# Mutating a nanobody against UPF0386 protein GCM10011316_33720

The target was UPF0386 protein GCM10011316_33720, from Stappiaceae.

Target sequence: MRKAAVNRLFARIRTVFPMDISKAEQRVLHLLAQGGRIRVEKDDRGQIERIETITRDGWYWSGCDLPLFKKLKRRRFISSRNSGPYLITPLGLRRVRSQLDNR

Starting nanobody, numbered sequentially along the chain: EVQLAESGGGLVEPGGSLRLSCAASGRSFSDYTMGWGRQAPGKQRELVATIDPDGYTMYVDSVKGRFTISRDNAKNTVYLQMNSLKPEDTAVYYCNAQLVDPYGDSYESWGQGTQVTVSS

Backbone model:
Amino acid sequence: MRKAAVNRLFARIRTVFPMDISKAEQRVLHLLAQGGRIRVEKDDRGQIERIETITRDGWYWSGCDLPLFKKLKRRRFISSRNSGPYLITPLGLRRVRSQLDNR
Amino acid sequence: EVQLAESGGGLVEPGGSLRLSCAASGRSFSDYTMGWGRQAPGKQRELVATIDPDGYTMYVDSVKGRFTISRDNAKNTVYLQMNSLKPEDTAVYYCNAQLVDPYGDSYESWGQGTQVTVSS
């Protein structure tokens, strides 16, 4: 079941072109909406140097690079609390859910 | 439909490395999400790494940082570089191919498998 759930996640992420959300952003937001998270590693100056995107079931996914992560952060679709992993925000959830509701 | 043939398995000492290859035949290789699964004795087969048509990868925690999946669409081939091998990695390794159509239906194929044994 774990393998099928991972594959069905990507199988069910369809490209929809809503205003202002790219295919790449949609894939990340869908993963996070399903319970995933983004863990960060910072350099000596406190700048985010590397990220790891992790599914609900603990799989490590390579589909979110640092530029995309920073874009999602700037758009307030993801945030972190108490230096924890980045999670989807209510704003990000609304963007993902409004796309799915028209299906 | 795609047909899959694995190679590169063998006997290796703990800490060693192996590179598995999977030759795919059939149509539309570049549209498939490719992967590697493994089945240890007495256990169910499980996927451990995948790579989608865009090159994005997924790994389970137990192999993250040690295994690297890659693909060459020009050669219809997918690879698994396995480093820092442990006895727990002993299993038959199977190539996996999944196709997702626009309607969400998935199609899955497995190869015949190649034995990897990690032992002193």

All structures and binding effects described here were predicted by computation, and none was measured.

1. Variant M58Y showed a large predicted loss in affinity relative to the starting design, which remained the parent sequence. Met58, in the binder's CDR2 loop, had rested against target Trp59 and Trp61, whereas the tyrosine variant could not be placed reliably on the target. Methionine can bend to fit around aromatic rings, so a rigid, bulky tyrosine may have lacked room.

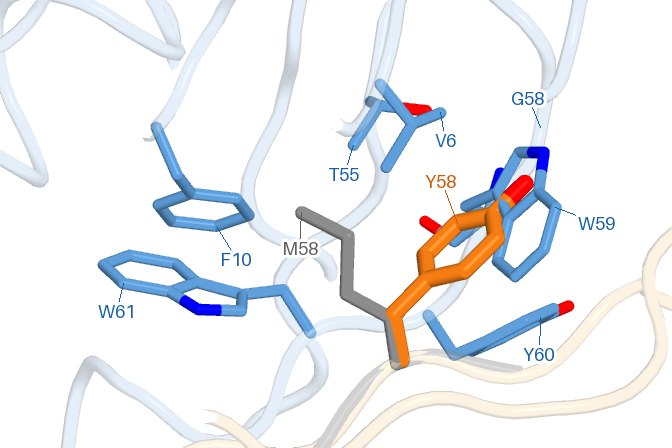
M58Y laid onto the parent pose near target Trp59, Tyr60 and Trp61, with the old side chain in gray, the new one in orange and target residues in blue. Throughout, dashed lines are the polar contacts of just the one model drawn; the description keeps to bonds found in a majority of the models.

2. Under G104F, predicted binding was worse, and the mutation was dropped. Binder Gly104, in CDR3, had made no lasting contact with the target, and with phenylalanine the binding mode became uncertain. No lost contact at this position explained the result, though the loop may have needed glycine's flexibility.

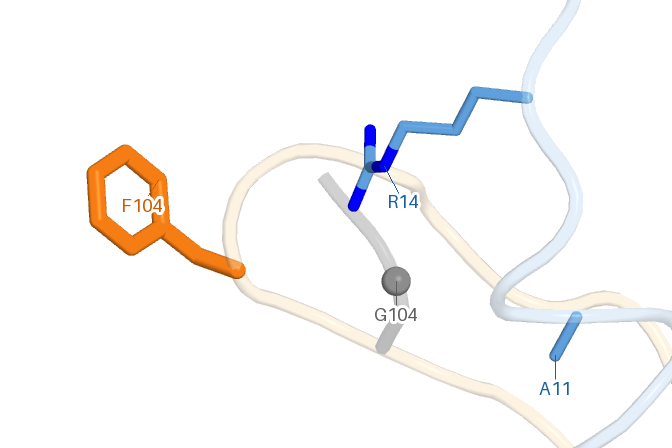
G104F laid onto the parent pose, with target Ala11 and Arg14.

3. When M58L/Y59V was modeled, the complex was strongly destabilized, so the parent sequence stood. In CDR2, Met58 had touched the target tryptophans, and Tyr59 had formed a backbone-to-backbone hydrogen bond with target Tyr60. The variant had no dependable pose. Valine can in principle make the same backbone bond, so a poor fit of one or both branched side chains seemed plausible.

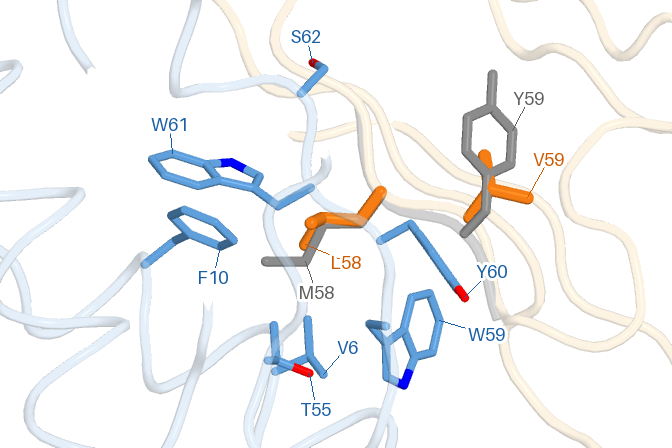
M58L/Y59V laid onto the parent pose, with target Trp59, Tyr60, Trp61 and Ser62.

4. The computed binding outlook for M58Y/V100F was strongly negative, and neither mutation was kept. Binder Val100, in CDR3, had no steady partner on the target, and no credible arrangement replaced the packing of Met58. Because M58Y had fared very poorly alone, it could have accounted for this loss, leaving the effect of V100F unknown.

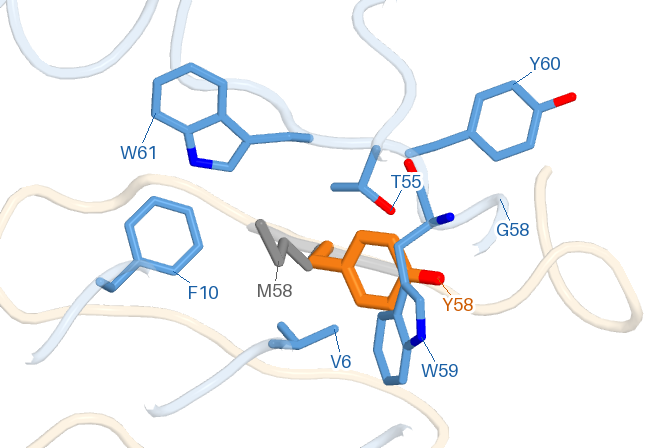
M58Y from this design laid onto the parent pose, with target Val6, Phe10, Trp59 and Trp61.

5. For the D52N/V100L variant, the predicted strength of binding shrank sharply, and the parent sequence was retained. Asp52, in CDR2, had only grazed target Arg27, and binder Val100 had made no regular contact. The variant's position on the target was unresolved. Removing a negative charge near an arginine may have hurt, but that effect could not be separated from the CDR3 mutation.

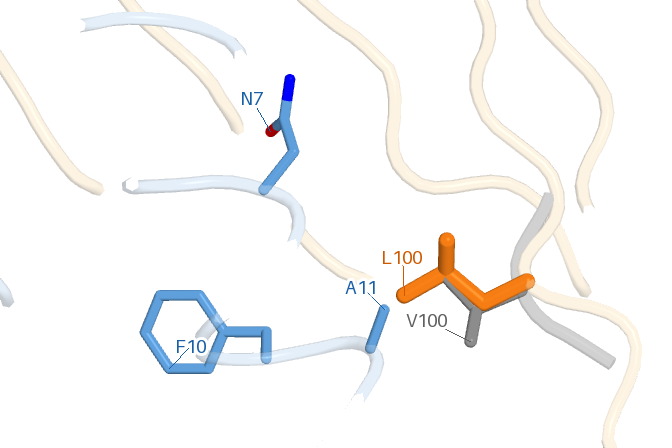
V100L laid onto the parent pose, with target Asn7, Phe10 and Ala11.

6. Variant Q98P/V100L showed a large loss in computed affinity and was discarded. Neither CDR3 residue had consistently touched the target, and the variant gave no trustworthy pose, so the contacts offered no explanation. Proline restricts the backbone and might have distorted the loop, although V100L, shared with the previous design, could also have been responsible.

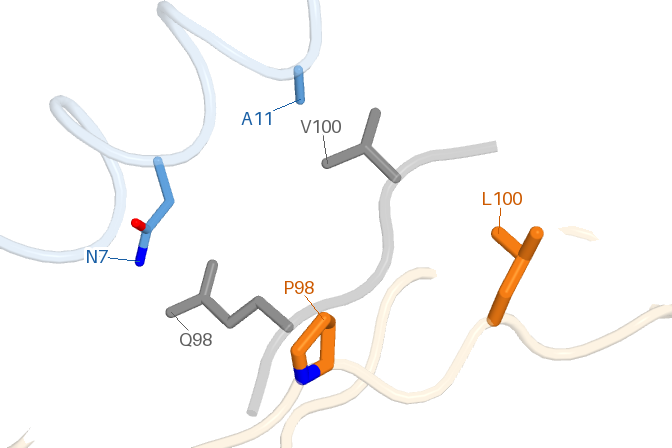
Q98P/V100L laid onto the parent pose, with target Asn7 and Ala11.

7. Under T57Y/M58A, predicted binding was better, and this design became the parent sequence. In CDR2, Tyr57 kept the backbone hydrogen bonds that Thr57 had made to target Ser62, while trading a side-chain hydrogen bond for packing against that serine. Binder Ala58 still touched target Trp59 and Trp61, so a methyl group was enough to maintain that contact. The added aromatic surface, relief of crowding at position 58, or both may have produced the gain.

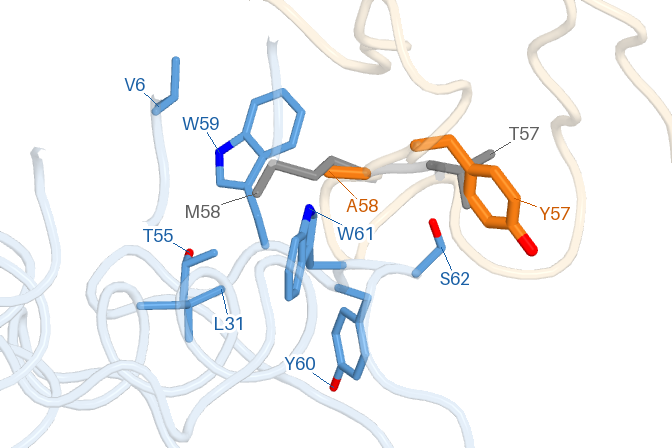
T57Y/M58A, with target Trp59, Tyr60, Trp61 and Ser62.

8. When D52E/Y56N was modeled, the complex was stabilized, and both CDR2 mutations were carried forward. Asp52 had no steady contact in the parent, but Glu52 formed a salt bridge with target Arg27 and a hydrogen bond to target Trp61. Binder Tyr56 had lain against target Arg27 and Gly63, whereas Asn56 hydrogen-bonded to target Ser62. Glutamate's extra methylene plausibly brought its charge within reach of the arginine. However, the pose also shifted, and neither mutation could be credited alone.

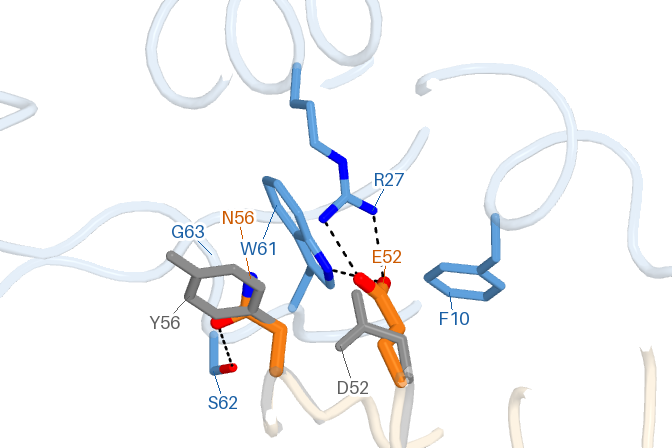
D52E/Y56N with the old binder laid onto the new pose, showing target Arg27, Trp61, Ser62 and Gly63.

9. The predicted binding outlook for Y57Q was negative, so binder Tyr57 stayed. Glutamine preserved the backbone hydrogen bonds to target Ser62 but lost the packing against it. The binder also moved, and its Asn56 no longer bonded to that serine. This suggested that the flat ring helped to seat the loop in a way that a flexible polar side chain did not.

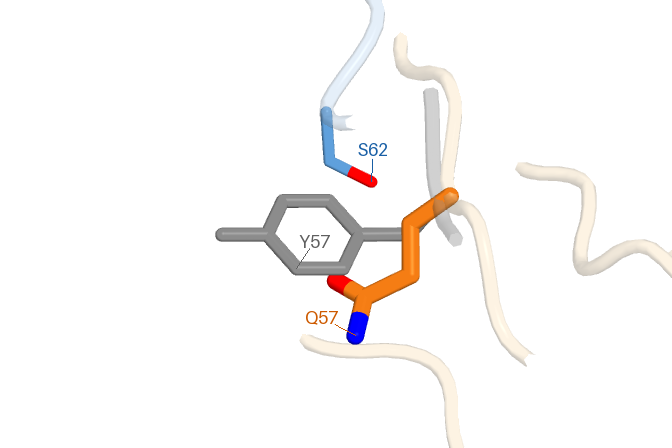
Y57Q, with target Ser62.

10. For the Y59F variant, the modeled strength of binding persisted at about the same level, and the parent sequence was unchanged. Despite a shift in pose, binder Phe59 made the same backbone hydrogen bond with target Tyr60 as tyrosine had. The hydroxyl group therefore appeared to contribute little.

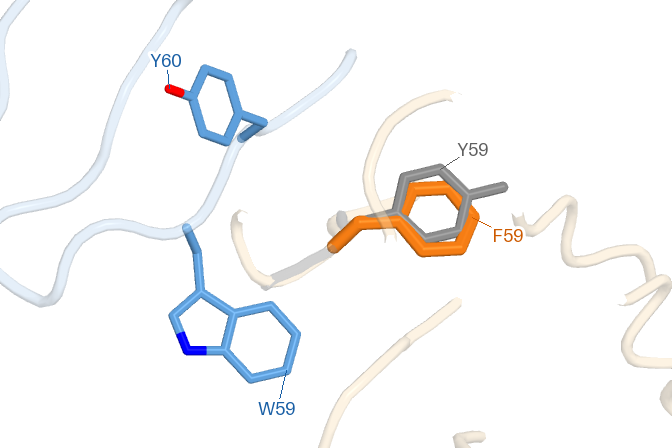
Binder Y59F, with target Trp59 and Tyr60.

11. Variant N56G/Q98S showed a large predicted loss in affinity and was set aside. Binder Gly56 only brushed target Ser62, to which Asn56 had hydrogen-bonded. In CDR3, Ser98 remained marginal, lightly touching target Ala4 as well as the Val6 and Asn7 that Gln98 had skimmed. The pose shifted, and binder Glu52 gained packing against target Phe10 but lost its hydrogen bond to target Trp61. The weakened polar network in CDR2 seemed the likelier cause, though the mutations were not tested separately.

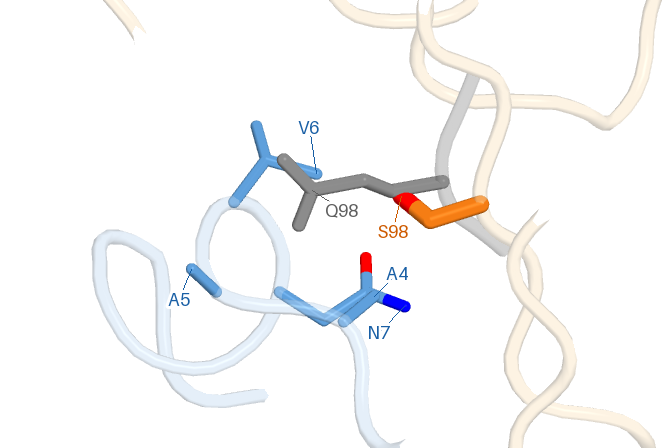
Q98S, with target Ala4, Ala5, Val6 and Asn7.

12. Under Y59R, predicted binding was essentially unaffected, and the mutation was not adopted. Binder Arg59 retained the backbone hydrogen bond with target Tyr60. A bond between main-chain atoms can survive a large change in side-chain chemistry, which probably explained why tyrosine, phenylalanine and arginine fared alike.

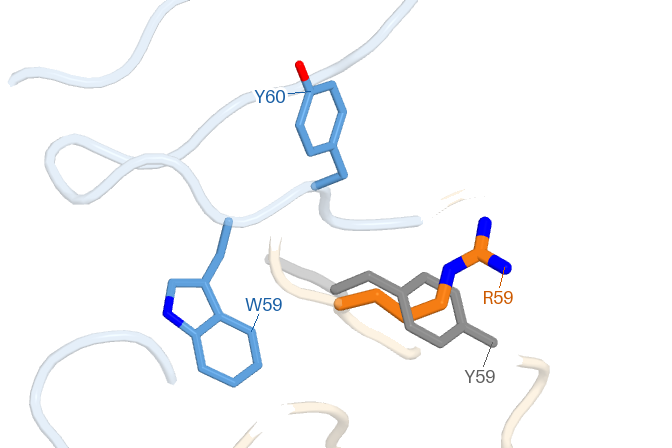
Binder Y59R, with target Trp59 and Tyr60.

13. When E52T/Y57K was modeled, the complex was greatly destabilized, and the parent sequence was kept. Binder Glu52 had engaged target Arg27 and Trp61, and binder Tyr57 had bonded to and covered target Ser62. No convincing pose emerged for the variant. Threonine is short and neutral, so it cannot form a salt bridge, while lysine replaces a ring with a flexible, positively charged chain. Either mutation could have been costly.

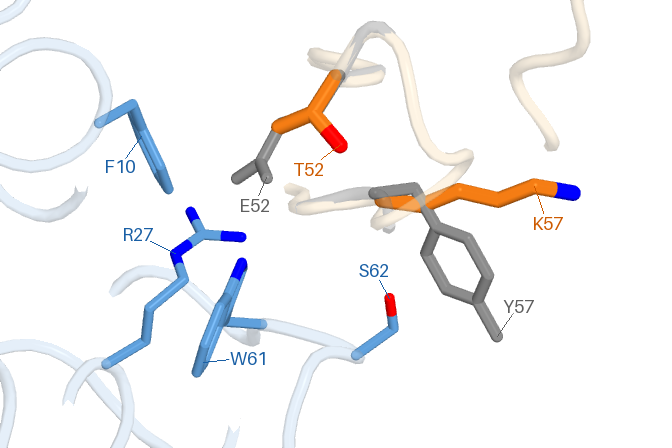
E52T/Y57K laid onto the parent pose, with target Phe10, Arg27, Trp61 and Ser62.

14. The computed binding outlook for N56G/Y57N was strongly negative, and the design was dropped. Binder Asn56 and Tyr57 had both held target Ser62, and without them the nanobody had no well-defined placement. Glycine has no side chain for hydrogen bonding, and asparagine offers much less packing surface than tyrosine, so the grip around the serine may have loosened at both positions.

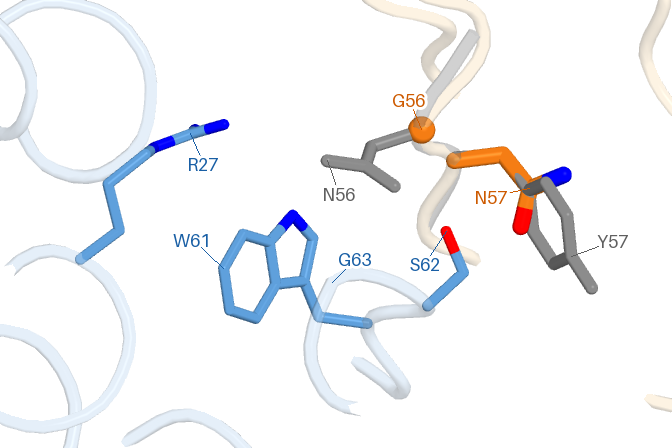
N56G/Y57N laid onto the parent pose, with target Arg27, Trp61, Ser62 and Gly63.

15. For the N56M variant, the predicted strength of binding shrank, and binder Asn56 was retained. Methionine gave up the hydrogen bond to target Ser62 and leaned on target Gly63 in a shifted pose. Binder Asp61, in the framework, gained a hydrogen bond to target Tyr60, which was evidently not enough to compensate. A short polar side chain seemed to suit position 56 better than a hydrophobic one.

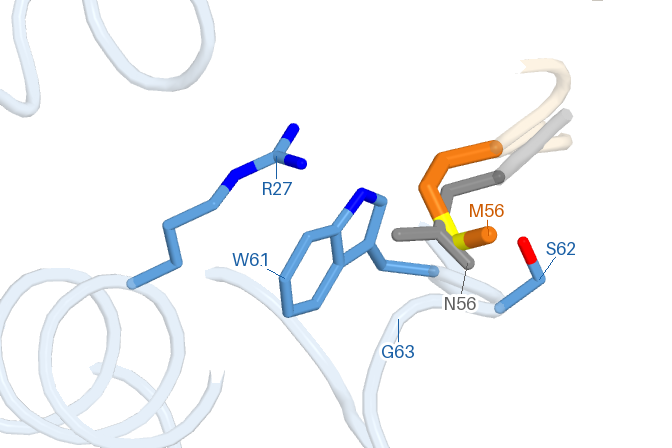
N56M, with target Arg27, Trp61, Ser62 and Gly63.

16. Variant Y59W showed a predicted gain in affinity and became the parent sequence. The binder's new Trp59 kept the backbone hydrogen bond with target Tyr60 and added packing against target Tyr60, Trp61 and Ser62. Binder Asp61 also gained a hydrogen bond to target Tyr60. The broad indole ring probably covered surface that tyrosine, phenylalanine and arginine had left unused, so a position that tolerated substitution could still be improved.

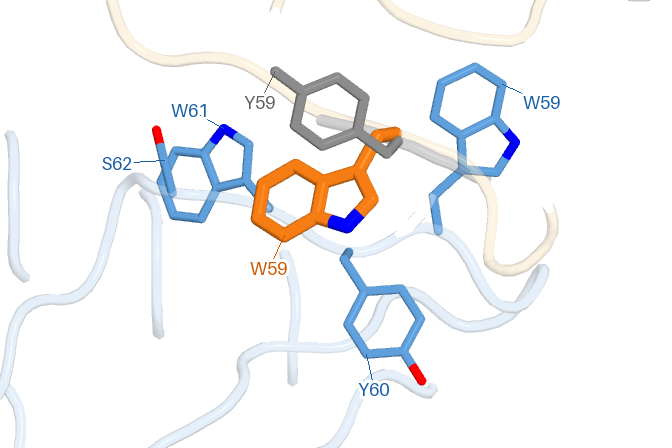
Binder Y59W, with target Trp59, Tyr60, Trp61 and Ser62.

The best design overall was D52E/Y56N/T57Y/M58A/Y59W, with every mutation in CDR2. It was predicted to bind far better than the starting nanobody, and its interface was modeled with confidence.

Final sequence: EVQLAESGGGLVEPGGSLRLSCAASGRSFSDYTMGWGRQAPGKQRELVATIEPDGNYAWVDSVKGRFTISRDNAKNTVYLQMNSLKPEDTAVYYCNAQLVDPYGDSYESWGQGTQVTVSS

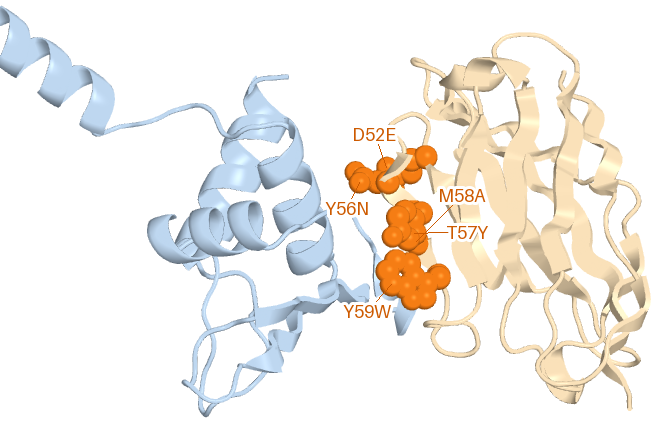
The whole final complex, with the target in pale blue, the binder in pale orange and the side chains that differ from the start as orange spheres.

Against this target, the predictions favored a CDR2 that paired its backbone with target Tyr60 and Ser62, through binder positions 59 and 57 respectively. Aromatic side chains added packing to those bonds, with tyrosine preferred at 57 and tryptophan at 59. Between them, a small alanine at 58 sufficed against target Trp59 and Trp61. The favored polar residues on the binder were asparagine at 56, bonding to target Ser62, and the acidic Glu52 and Asp54, pairing with target Arg27. Binder Glu52 also reached target Trp61.

The framework completed the modeled interface, though none of its contact residues was varied. Binder Leu47 and Val60 joined Thr50 of CDR2 against target Trp59, binder Asp61 and Lys64 engaged target Tyr60, and Lys64 formed a salt bridge with the target's own Glu52.

The predictions argued against tyrosine at binder position 58, glutamine at 57 and methionine at 56. Designs that removed the charge at 52 or placed glycine at 56 also fared very poorly, although each carried another mutation. Every design with a CDR3 mutation was predicted to bind worse, so the favored approach was to preserve the CDR2 backbone pairing and refine the side chains around it.